# Editing a minibinder against a cupin protein

The starting design is a helical minibinder of 89 residues, set against a cupin type-2 domain-containing protein from Caldiarchaeum subterraneum. Nothing here was made or measured; structures and outcomes alike are predictions.

Target: MSKVRSVCWDELAWEKVRDDFHRKMVSGERVMVAKLLLKKGARVQMHRHVNEQLTVVLEGSIKFWFDDNTELVAKTGDVVVIPSNVGHAAEALEDTVTFDIFCTAAGRLANRKRPLPTTIAP

Starting binder: SAVERALDVFRRLREARRGEDGEEASADLLRELFELLRELAPDDARELYERVKREYLEDAGEDGFGSLSNPDIAYHFVRLRRIAREARQ

Predicted structure:
């Protein structure tokens, strides 16, 4: 059984993704949280992943674009729910701090997979 | 060795996921890595962590995130980091 533990963000080193984009990460077995530091104007290129993502805006504001041609602006206190495999890109509209929260591979890949039944479609 | 096998999987996974393409091709690699890390001896976990950290942190690449920006790859790296820290006791 996994032990209860705590991690202090300040004891983790920032990873410099780019000059305007830094990241720290903490993972449990089934959920991971990344703390992002984005300077105004920082962009995250359009990408997608199987992991459902919740982005919690702790400070600032950030604009998202999605692959269905919709967009939104999230600001301090907002939570953006990004479903599995939805393409998304972003731009920090001001200096912004977020938590990006993902399901982990352990929760998705621990089981042996079986093909889905073909009876799902009409 | 277990270390070499796991490191090989990390390298192949990094190559397969750089463009965020090939999700299904990567799924088998992710499953294999999950199992290898579960069975890793403490000293091997410490060695693997240092080698992966050097390779991933030194690989800036053109994808703008480095290899650790993919959530599944990042998860395995963070998991390995925890295993290696707990093994120092």
């Amino acid at each position: 059984m996994s032990k209860v533990r705590s991690v202090c963000w300040d004891e983790l080193a920032w990873e410099k993704v780019r000059d305007d984009f830094h990241r720290k990460m903490v993972s449990g077995e089934r959920v991971m949280v990344a703390k992002l530091l984005l300077k105004k104007g920082a962009r995250v290129q359009m990408h997608r992943h199987v992991n459902e993502q919740l982005t919690v805006v702790l400070e600032g504001s950030i604009k998202f674009w999605f692959d269905d041609n919709t967009e939104l602006v999230a600001k301090t206190g907002d939570v953006v729910v990004i479903p599995s495999n939805v393409g998304h890109a972003a731009e920090a509209l001001e200096d912004t701090v977020t938590f990006d929260i993902f399901c982990t591979a352990a929760g998705r890949l621990a089981n042996r997979k079986r093909p889905l039944p073909t009876t799902i479609a009409p | 060795s277990a270390v070499e096998r796991a490191l090989d999987v990390f390298r192949r996974l990094r190559e397969a996921r750089r463009g965020e393409d090939g999700e299904e091709a990567s799924a088998d690699l992710l499953r294999e890595l999950f199992e290898l890390l579960r069975e890793l001896a403490p000293d091997d976990a410490r060695e693997l962590y240092e080698r992966v950290k050097r390779e991933y942190l030194e690989d800036a690449g053109e994808d703008g995130f480095g290899s650790l920006s993919n959530p599944d790859i990042a998860y395995h790296f963070v998991r390995l980091r925890r295993i290696a820290r707990e093994a120092r006791q």

Binder helix 5 supplies most of the interface. Its Pro71, Ala74, Tyr75 and Val78 lie against the target's strands and adjoining loops, while Asp72 pairs with target Arg108. From helix 4, Phe65 rests on target Phe21, Val44 and His47.

Each trial is compared with the parent, the best design so far. Residues belong to the binder unless marked as the target's.

## Trial 1: p.Leu57Ile

The edit p.Leu57Ile is predicted to be harmless. Neither isomer makes steady contact with the target from this helix 3 position, so moving the side-chain branch probably matters little. Leu57 stays.

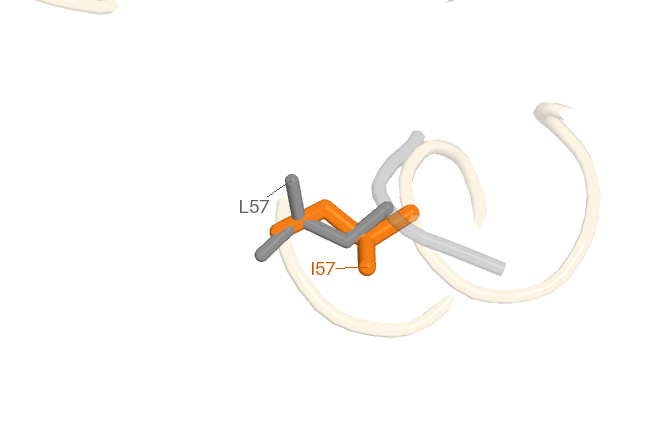
The p.Leu57Ile site, with the old side chain gray, the new one orange, and no target residue (blue elsewhere) near enough to draw. Only one of the repeated predictions is pictured each time, with dashes for its possible hydrogen bonds; only those that persist from model to model count as bonds in the text.

## Trial 2: p.Asp72Ala

The edit p.Asp72Ala is expected to hurt. Aspartate hydrogen-bonds to target Asn51 and forms a salt bridge with target Arg108. Alanine can do neither, which may be why the binder can no longer be placed reliably. The parent stands.

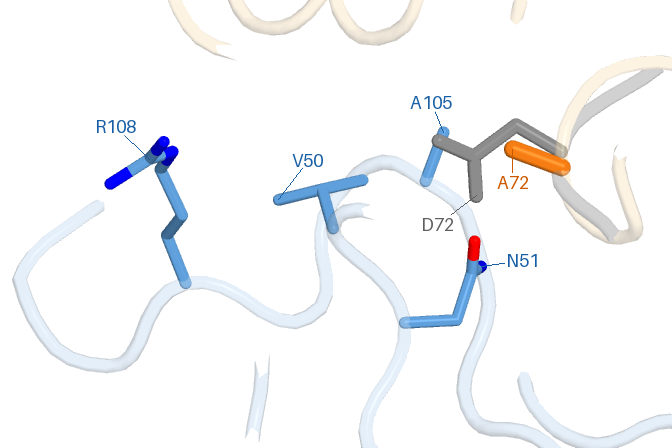
The p.Asp72Ala site with target Asn51 and Arg108.

## Trial 3: p.Leu57Met

With p.Leu57Met, predicted binding is about the same. The more flexible methionine still finds no lasting partner. Elsewhere Ala27 meets target Leu109, without evident benefit, and the edit is dropped.

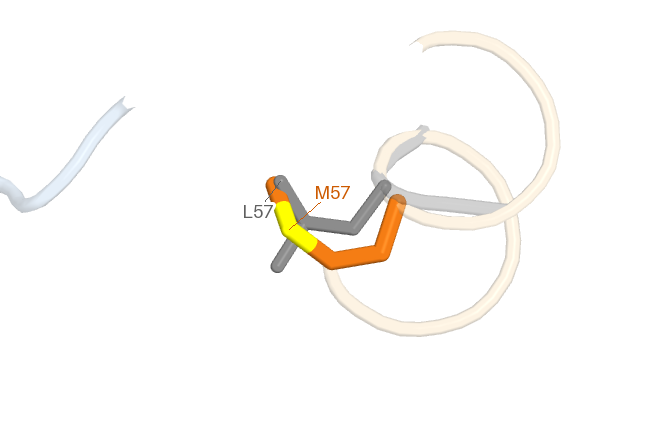
The p.Leu57Met site, with the old binder overlaid on the new pose.

## Trial 4: p.Ser69Asp and p.Pro71Thr

Together, p.Ser69Asp and p.Pro71Thr come out behind in the prediction. In the parent, Ser69 grazes target Arg23, and the Pro71 ring nests against target His49, Asn51 and Phe102. The variant has no dependable pose. Losing the ring or adding the charge could be responsible, and neither edit is kept.

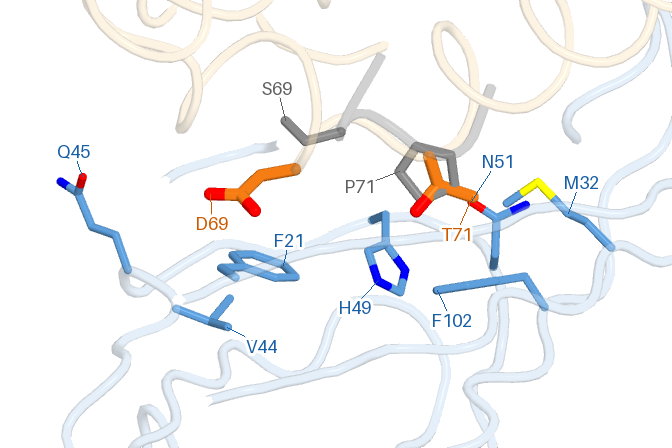
The p.Ser69Asp and p.Pro71Thr sites with target Phe21, His49, Asn51 and Phe102.

## Trial 5: p.Asp72Leu

The p.Asp72Leu variant is predicted to bind worse and is set aside. Leucine branches like aspartate but offers no polar group to target Asn51 or Arg108, and the pose becomes uncertain. Bulk apparently cannot replace those bonds.

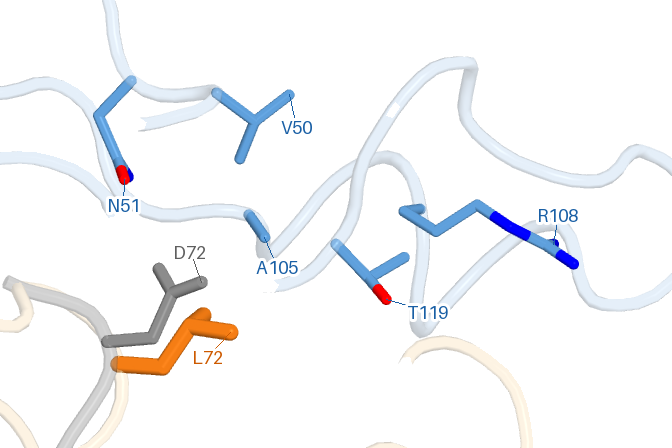
The p.Asp72Leu site with target Val50, Asn51 and Arg108.

## Trial 6: p.Arg31Tyr, p.Phe34Ile, p.Pro71Thr and p.Arg82Tyr

These four edits are predicted to impair binding. Before them, Arg31 brushes target Arg112, Phe34 lies on target Ala106, Pro71 sits by target Phe102, and Arg82 meets target Arg5. Afterwards no convincing placement emerges. The recurrence of p.Pro71Thr makes it a suspect, though it is not isolated. All four are discarded.

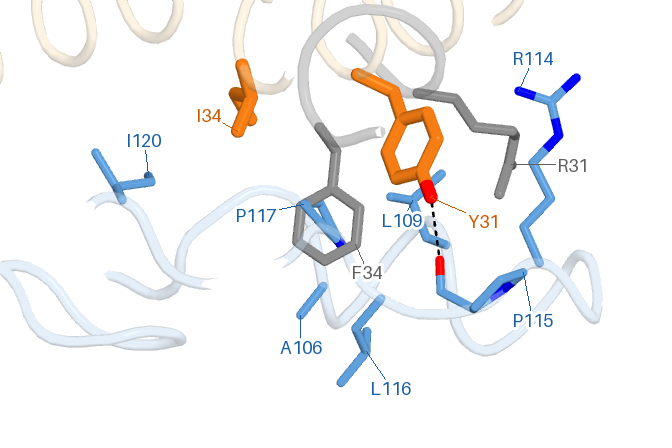
The p.Arg31Tyr and p.Phe34Ile sites with target Ala106 and Leu109.

## Trial 7: p.Phe34Glu, p.Ala74Asn, p.Tyr75His and p.Arg88Ala

This combination is predicted to improve binding and becomes the parent. Tyr75 leaned on target Ser27, Met32 and Thr104. The smaller His75 hydrogen-bonds to target Ser27 and the backbone of target Gly28, while touching target Glu29 and Thr104. Asn74 keeps alanine's contacts with target Met25 and Met32. Glu34 lets go of target Ala106, and position 88 remains unengaged.

Elsewhere, Leu68 reaches target Val17 and Asp72 bonds to the backbone of target Ala105. A polar ring plausibly suits the strand and loop beside position 75, but no single edit can take the credit.

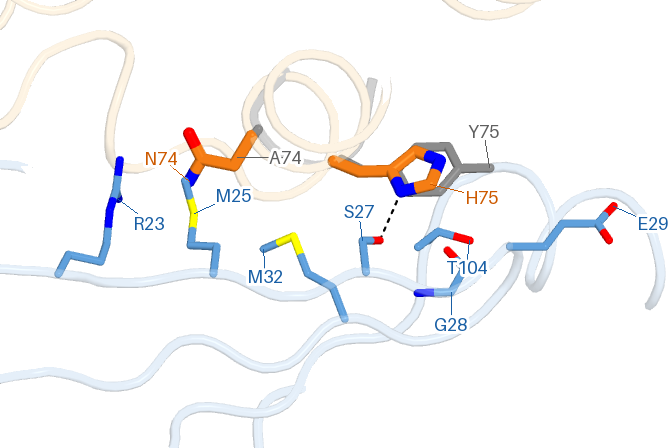
The p.Tyr75His and p.Ala74Asn sites with target Met25, Ser27, Gly28 and Met32.

## Trial 8: p.Glu23Asp, p.Ala60Val, p.Leu68Val and p.Arg85Met

The set comes out level in the prediction and is not adopted. Val60 settles on target Val17, while Val68 trades leucine's contacts for target Phe21 and His47. Gly66 now makes a backbone hydrogen bond to target Arg23. However, Phe65 loses its packing, Asp23 leaves target Val50, and Met85 has no steady partner. Gains and losses seem to cancel.

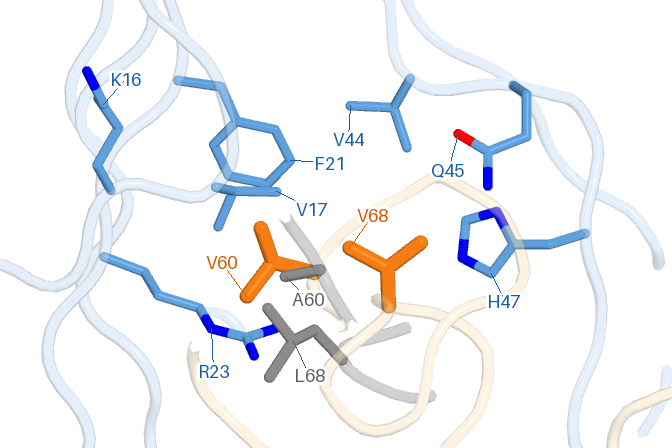
The overlaid p.Leu68Val and p.Ala60Val sites with target Val17, Phe21 and His47.

## Trial 9: p.Asp72Ala

On the current parent, p.Asp72Ala is predicted to be harmful. Alanine only skims target Asn51 and Thr104, giving up the salt bridge to target Arg108 and the hydrogen bonds to target Asn51 and Ala105. This again suggests a polar anchor, and Asp72 is retained.

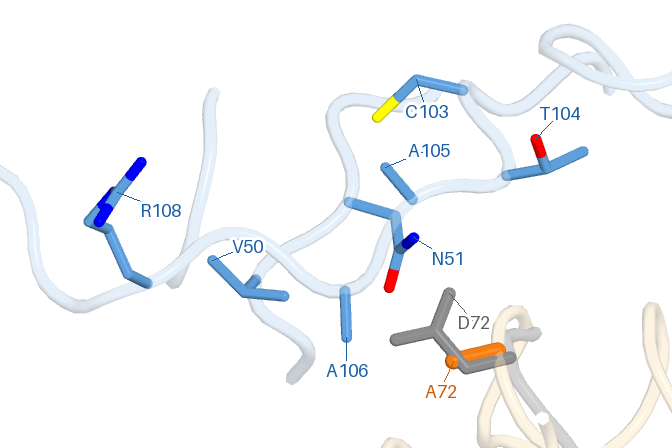
The p.Asp72Ala site with target Asn51, Thr104, Ala105 and Arg108.

## Trial 10: p.Glu23Arg, p.Asp72Gln, p.His75Phe and p.Arg81Glu

This group is expected to hurt, so the parent is unchanged. Gln72 preserves hydrogen bonding but lacks the charge to pair with target Arg108. Phe75 packs broadly, including against target Met32 and Phe102, yet forfeits histidine's hydrogen bonds. Arg23 leaves target Val50, and Glu81 loses the backbone of target Met25. The added packing apparently cannot offset these losses.

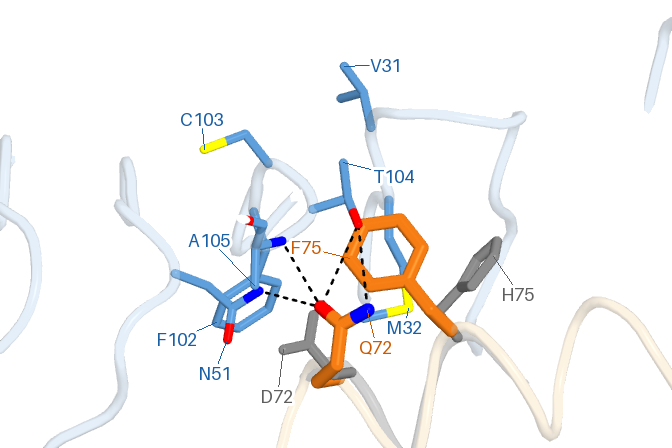
The p.His75Phe and p.Asp72Gln sites with target Met32, Asn51 and Phe102.

## Trial 11: p.Arg31Ile

The prediction puts p.Arg31Ile behind the parent. From helix 2, isoleucine packs against target Leu109, which arginine only grazed, so the contacts do not explain the result. Arg31 stays.

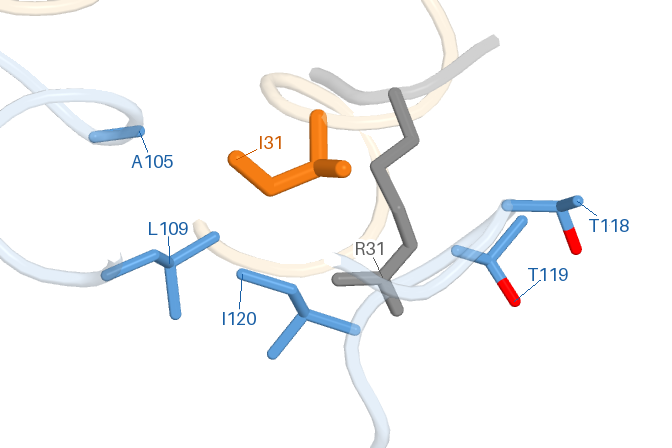
The p.Arg31Ile site with target Ala105 and Leu109.

## Trial 12: p.Arg82Met

The edit p.Arg82Met is predicted to impair binding and is dropped. Methionine removes a positive charge beside target Arg5, but also most of the packing against it. Elsewhere Leu68 leaves target Val17, while Glu23 pairs with target Arg112 and Asn74 bonds to target Arg23. The lost packing may outweigh any relief from repulsion.

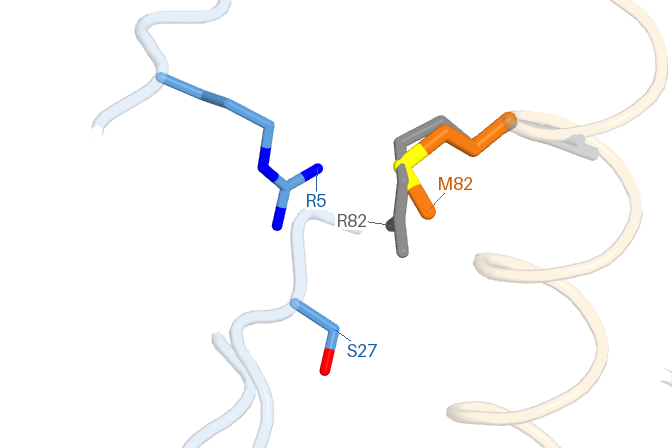
The p.Arg82Met site with target Arg5 and Ser27.

## Trial 13: p.Pro71Gly and p.Asn74Gln

With p.Pro71Gly and p.Asn74Gln, the design is predicted to bind far worse, and its position on the target is unresolved. Glycine removes the ring that met target His49, Asn51 and Phe102, and may loosen the backbone. The longer glutamine might crowd target Met25 and Met32. Their effects cannot be separated, and both are discarded.

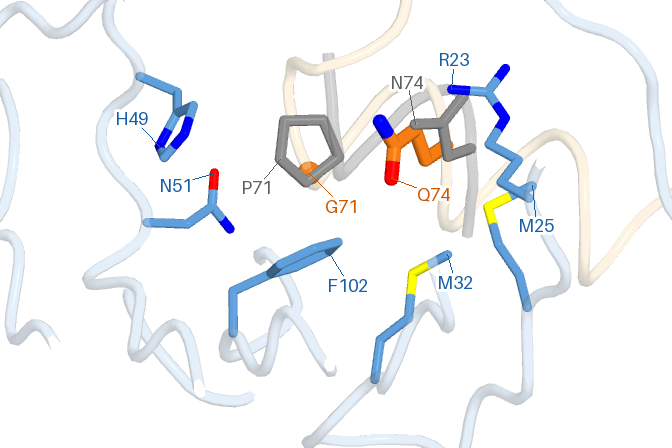
The p.Pro71Gly and p.Asn74Gln sites with target Met25, Met32, His49 and Phe102.

## Trial 14: p.Arg81Asn and p.Arg85Leu

The pair p.Arg81Asn and p.Arg85Leu is predicted to be harmful. Asn81, probably too short, loses the hydrogen bond to the backbone of target Met25, and Leu85 loses a faint touch on target Leu12. Helix 4 also sheds packing through Leu68 and Ser69, although Asn74 gains a bond to target Arg23. Both arginines remain.

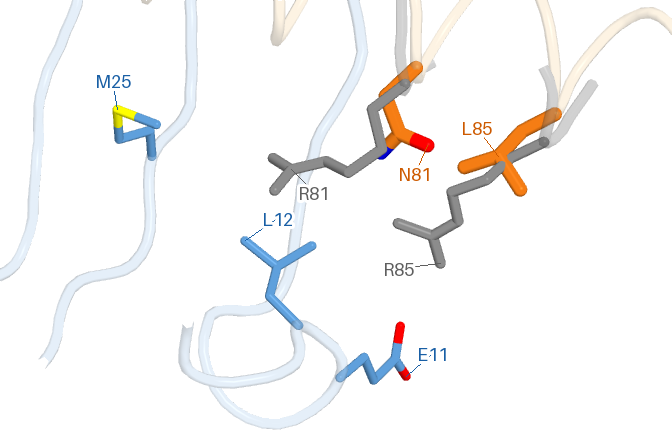
The p.Arg81Asn and p.Arg85Leu sites with target Leu12 and Met25.

## Trial 15: p.Tyr56Arg and p.Ser69Leu

Together, p.Tyr56Arg and p.Ser69Leu are expected to help, and both are carried forward. On helix 3, Arg56 exchanges tyrosine's hydrogen bond to target Arg23 for a salt bridge with target Glu15, despite lying near that arginine's like charge.

On helix 4, Leu69 keeps serine's contact with target His47 and adds target Val44. Phe65 shifts from target His47 toward target Val17 and Arg18, while Leu68 leaves target Val17. Charge pairing and fuller hydrophobic cover could both contribute.

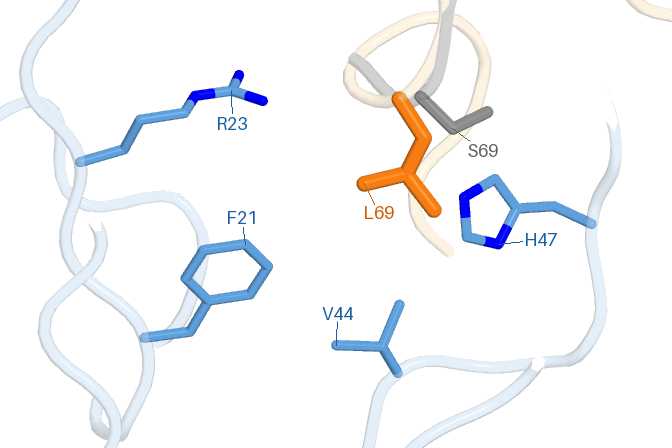
The p.Ser69Leu site with target Phe21, Val44 and His47.

## Trial 16: p.Leu57Phe and p.Arg81Glu

Predicted binding hardly changes with p.Leu57Phe and p.Arg81Glu, and neither is kept. Phe57 reaches target Glu15, while Glu81 and His75 lose bonds to the backbones of target Met25 and Gly28, respectively. Either the new packing compensates or those bonds matter little.

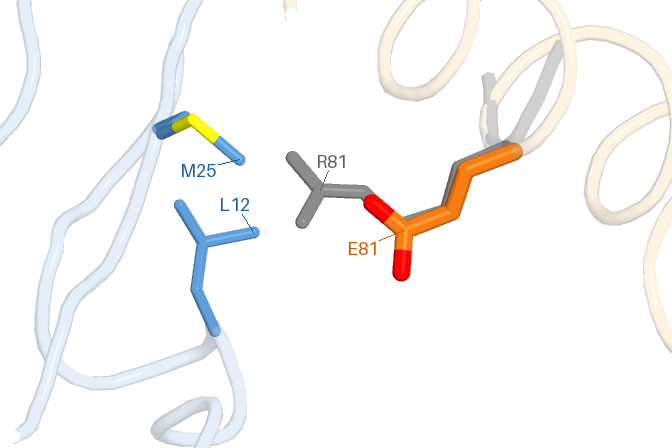
The p.Arg81Glu site with target Leu12 and Met25.

## Trial 17: p.Leu30Phe and p.Phe77Leu

The edits p.Leu30Phe and p.Phe77Leu come out far behind in the prediction and are rejected. The original residues only brush target Ala105 and Met25, respectively, and their replacements make no steady contact. Yet Arg56 loses its salt bridge and His75 its bond to target Gly28. Altered packing between the binder's own helices may be disturbing the interface.

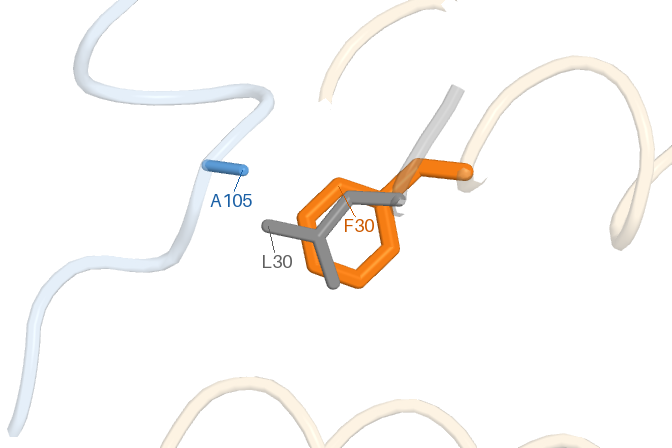
The p.Leu30Phe site with target Ala105.

## Trial 18: p.Arg17Glu

The p.Arg17Glu variant is predicted to bind better and becomes the parent. Neither side chain holds the target from helix 1. Leu68 regains target Val17, while Phe65 loses target Val44 and His75 its bond to target Gly28. These contacts do not explain the gain; a longer-range effect of reversing the charge is possible.

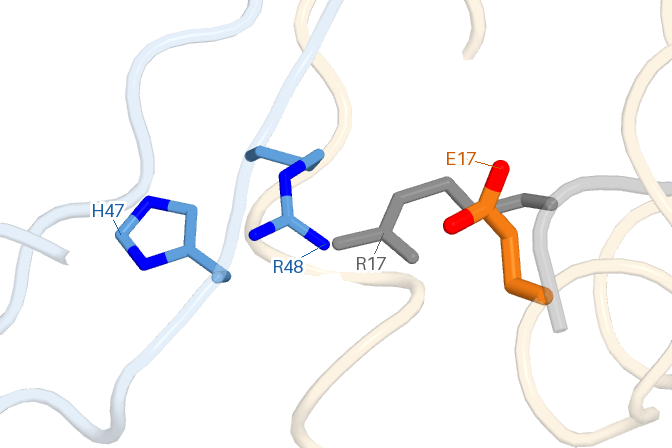
The p.Arg17Glu site with target His47 and Arg48.

## Trial 19: p.Arg56Leu

The edit p.Arg56Leu is expected to hurt. Leucine loses the salt bridge to target Glu15, and packing by Ala60, Leu68 and Leu69 thins. New polar contacts with target Arg18 and Arg108 do not make up the difference. Arg56, which may help seat helices 3 and 4, is retained.

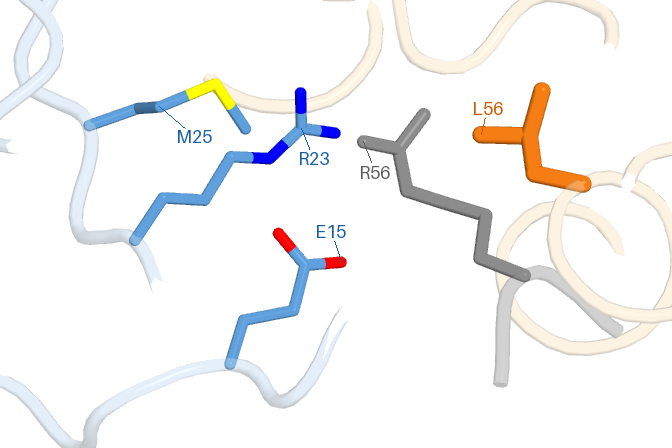
The p.Arg56Leu site with target Glu15, Arg23 and Met25.

## The resulting design

The best design comes from trial 18 and is predicted to bind far better than the start, with a confidently modelled interface. It carries p.Arg17Glu, p.Phe34Glu, p.Tyr56Arg, p.Ser69Leu, p.Ala74Asn, p.Tyr75His and p.Arg88Ala.

Final binder: SAVERALDVFRRLREAERGEDGEEASADLLRELEELLRELAPDDARELYERVKRERLEDAGEDGFGSLLNPDINHHFVRLRRIAREAAQ

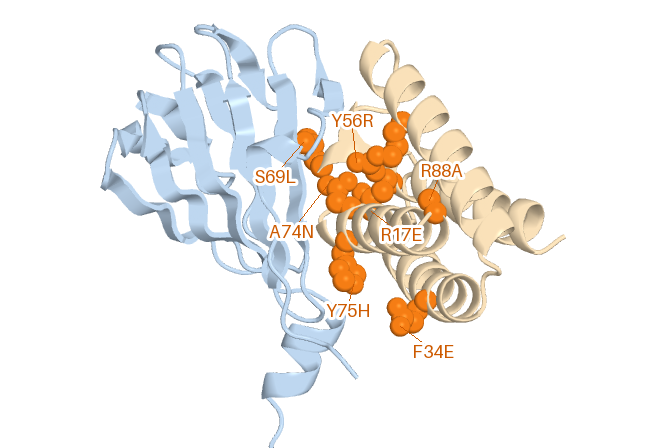
The final complex, with the target pale blue, the binder pale orange and the changed side chains as orange spheres.

## What this target wants

The predictions favor a helix 5 anchored by Asp72, whose carboxylate engages target Asn51 and Arg108. Beside it they favor the rigid Pro71 against target His49 and Phe102, and the polar ring of His75 at target Ser27, though both preferences rest on combined edits. Asn74 and Val78 cover target Met25, and Arg82 fares better than methionine beside target Arg5 despite the like charge.

Along helices 3 and 4, the predictions favor a positive residue at 56 facing target Glu15, and hydrophobic side chains at 65, 68 and 69 over target Val17, Phe21, Val44 and His47. Outside the direct contacts, glutamate is preferred to arginine at binder position 17.

They argue against nonpolar residues at 72, replacing Pro71, putting isoleucine at 31, and exchanging Leu30 and Phe77 together. Extra packing does not guarantee better predicted binding, particularly when polar anchors are lost along the way.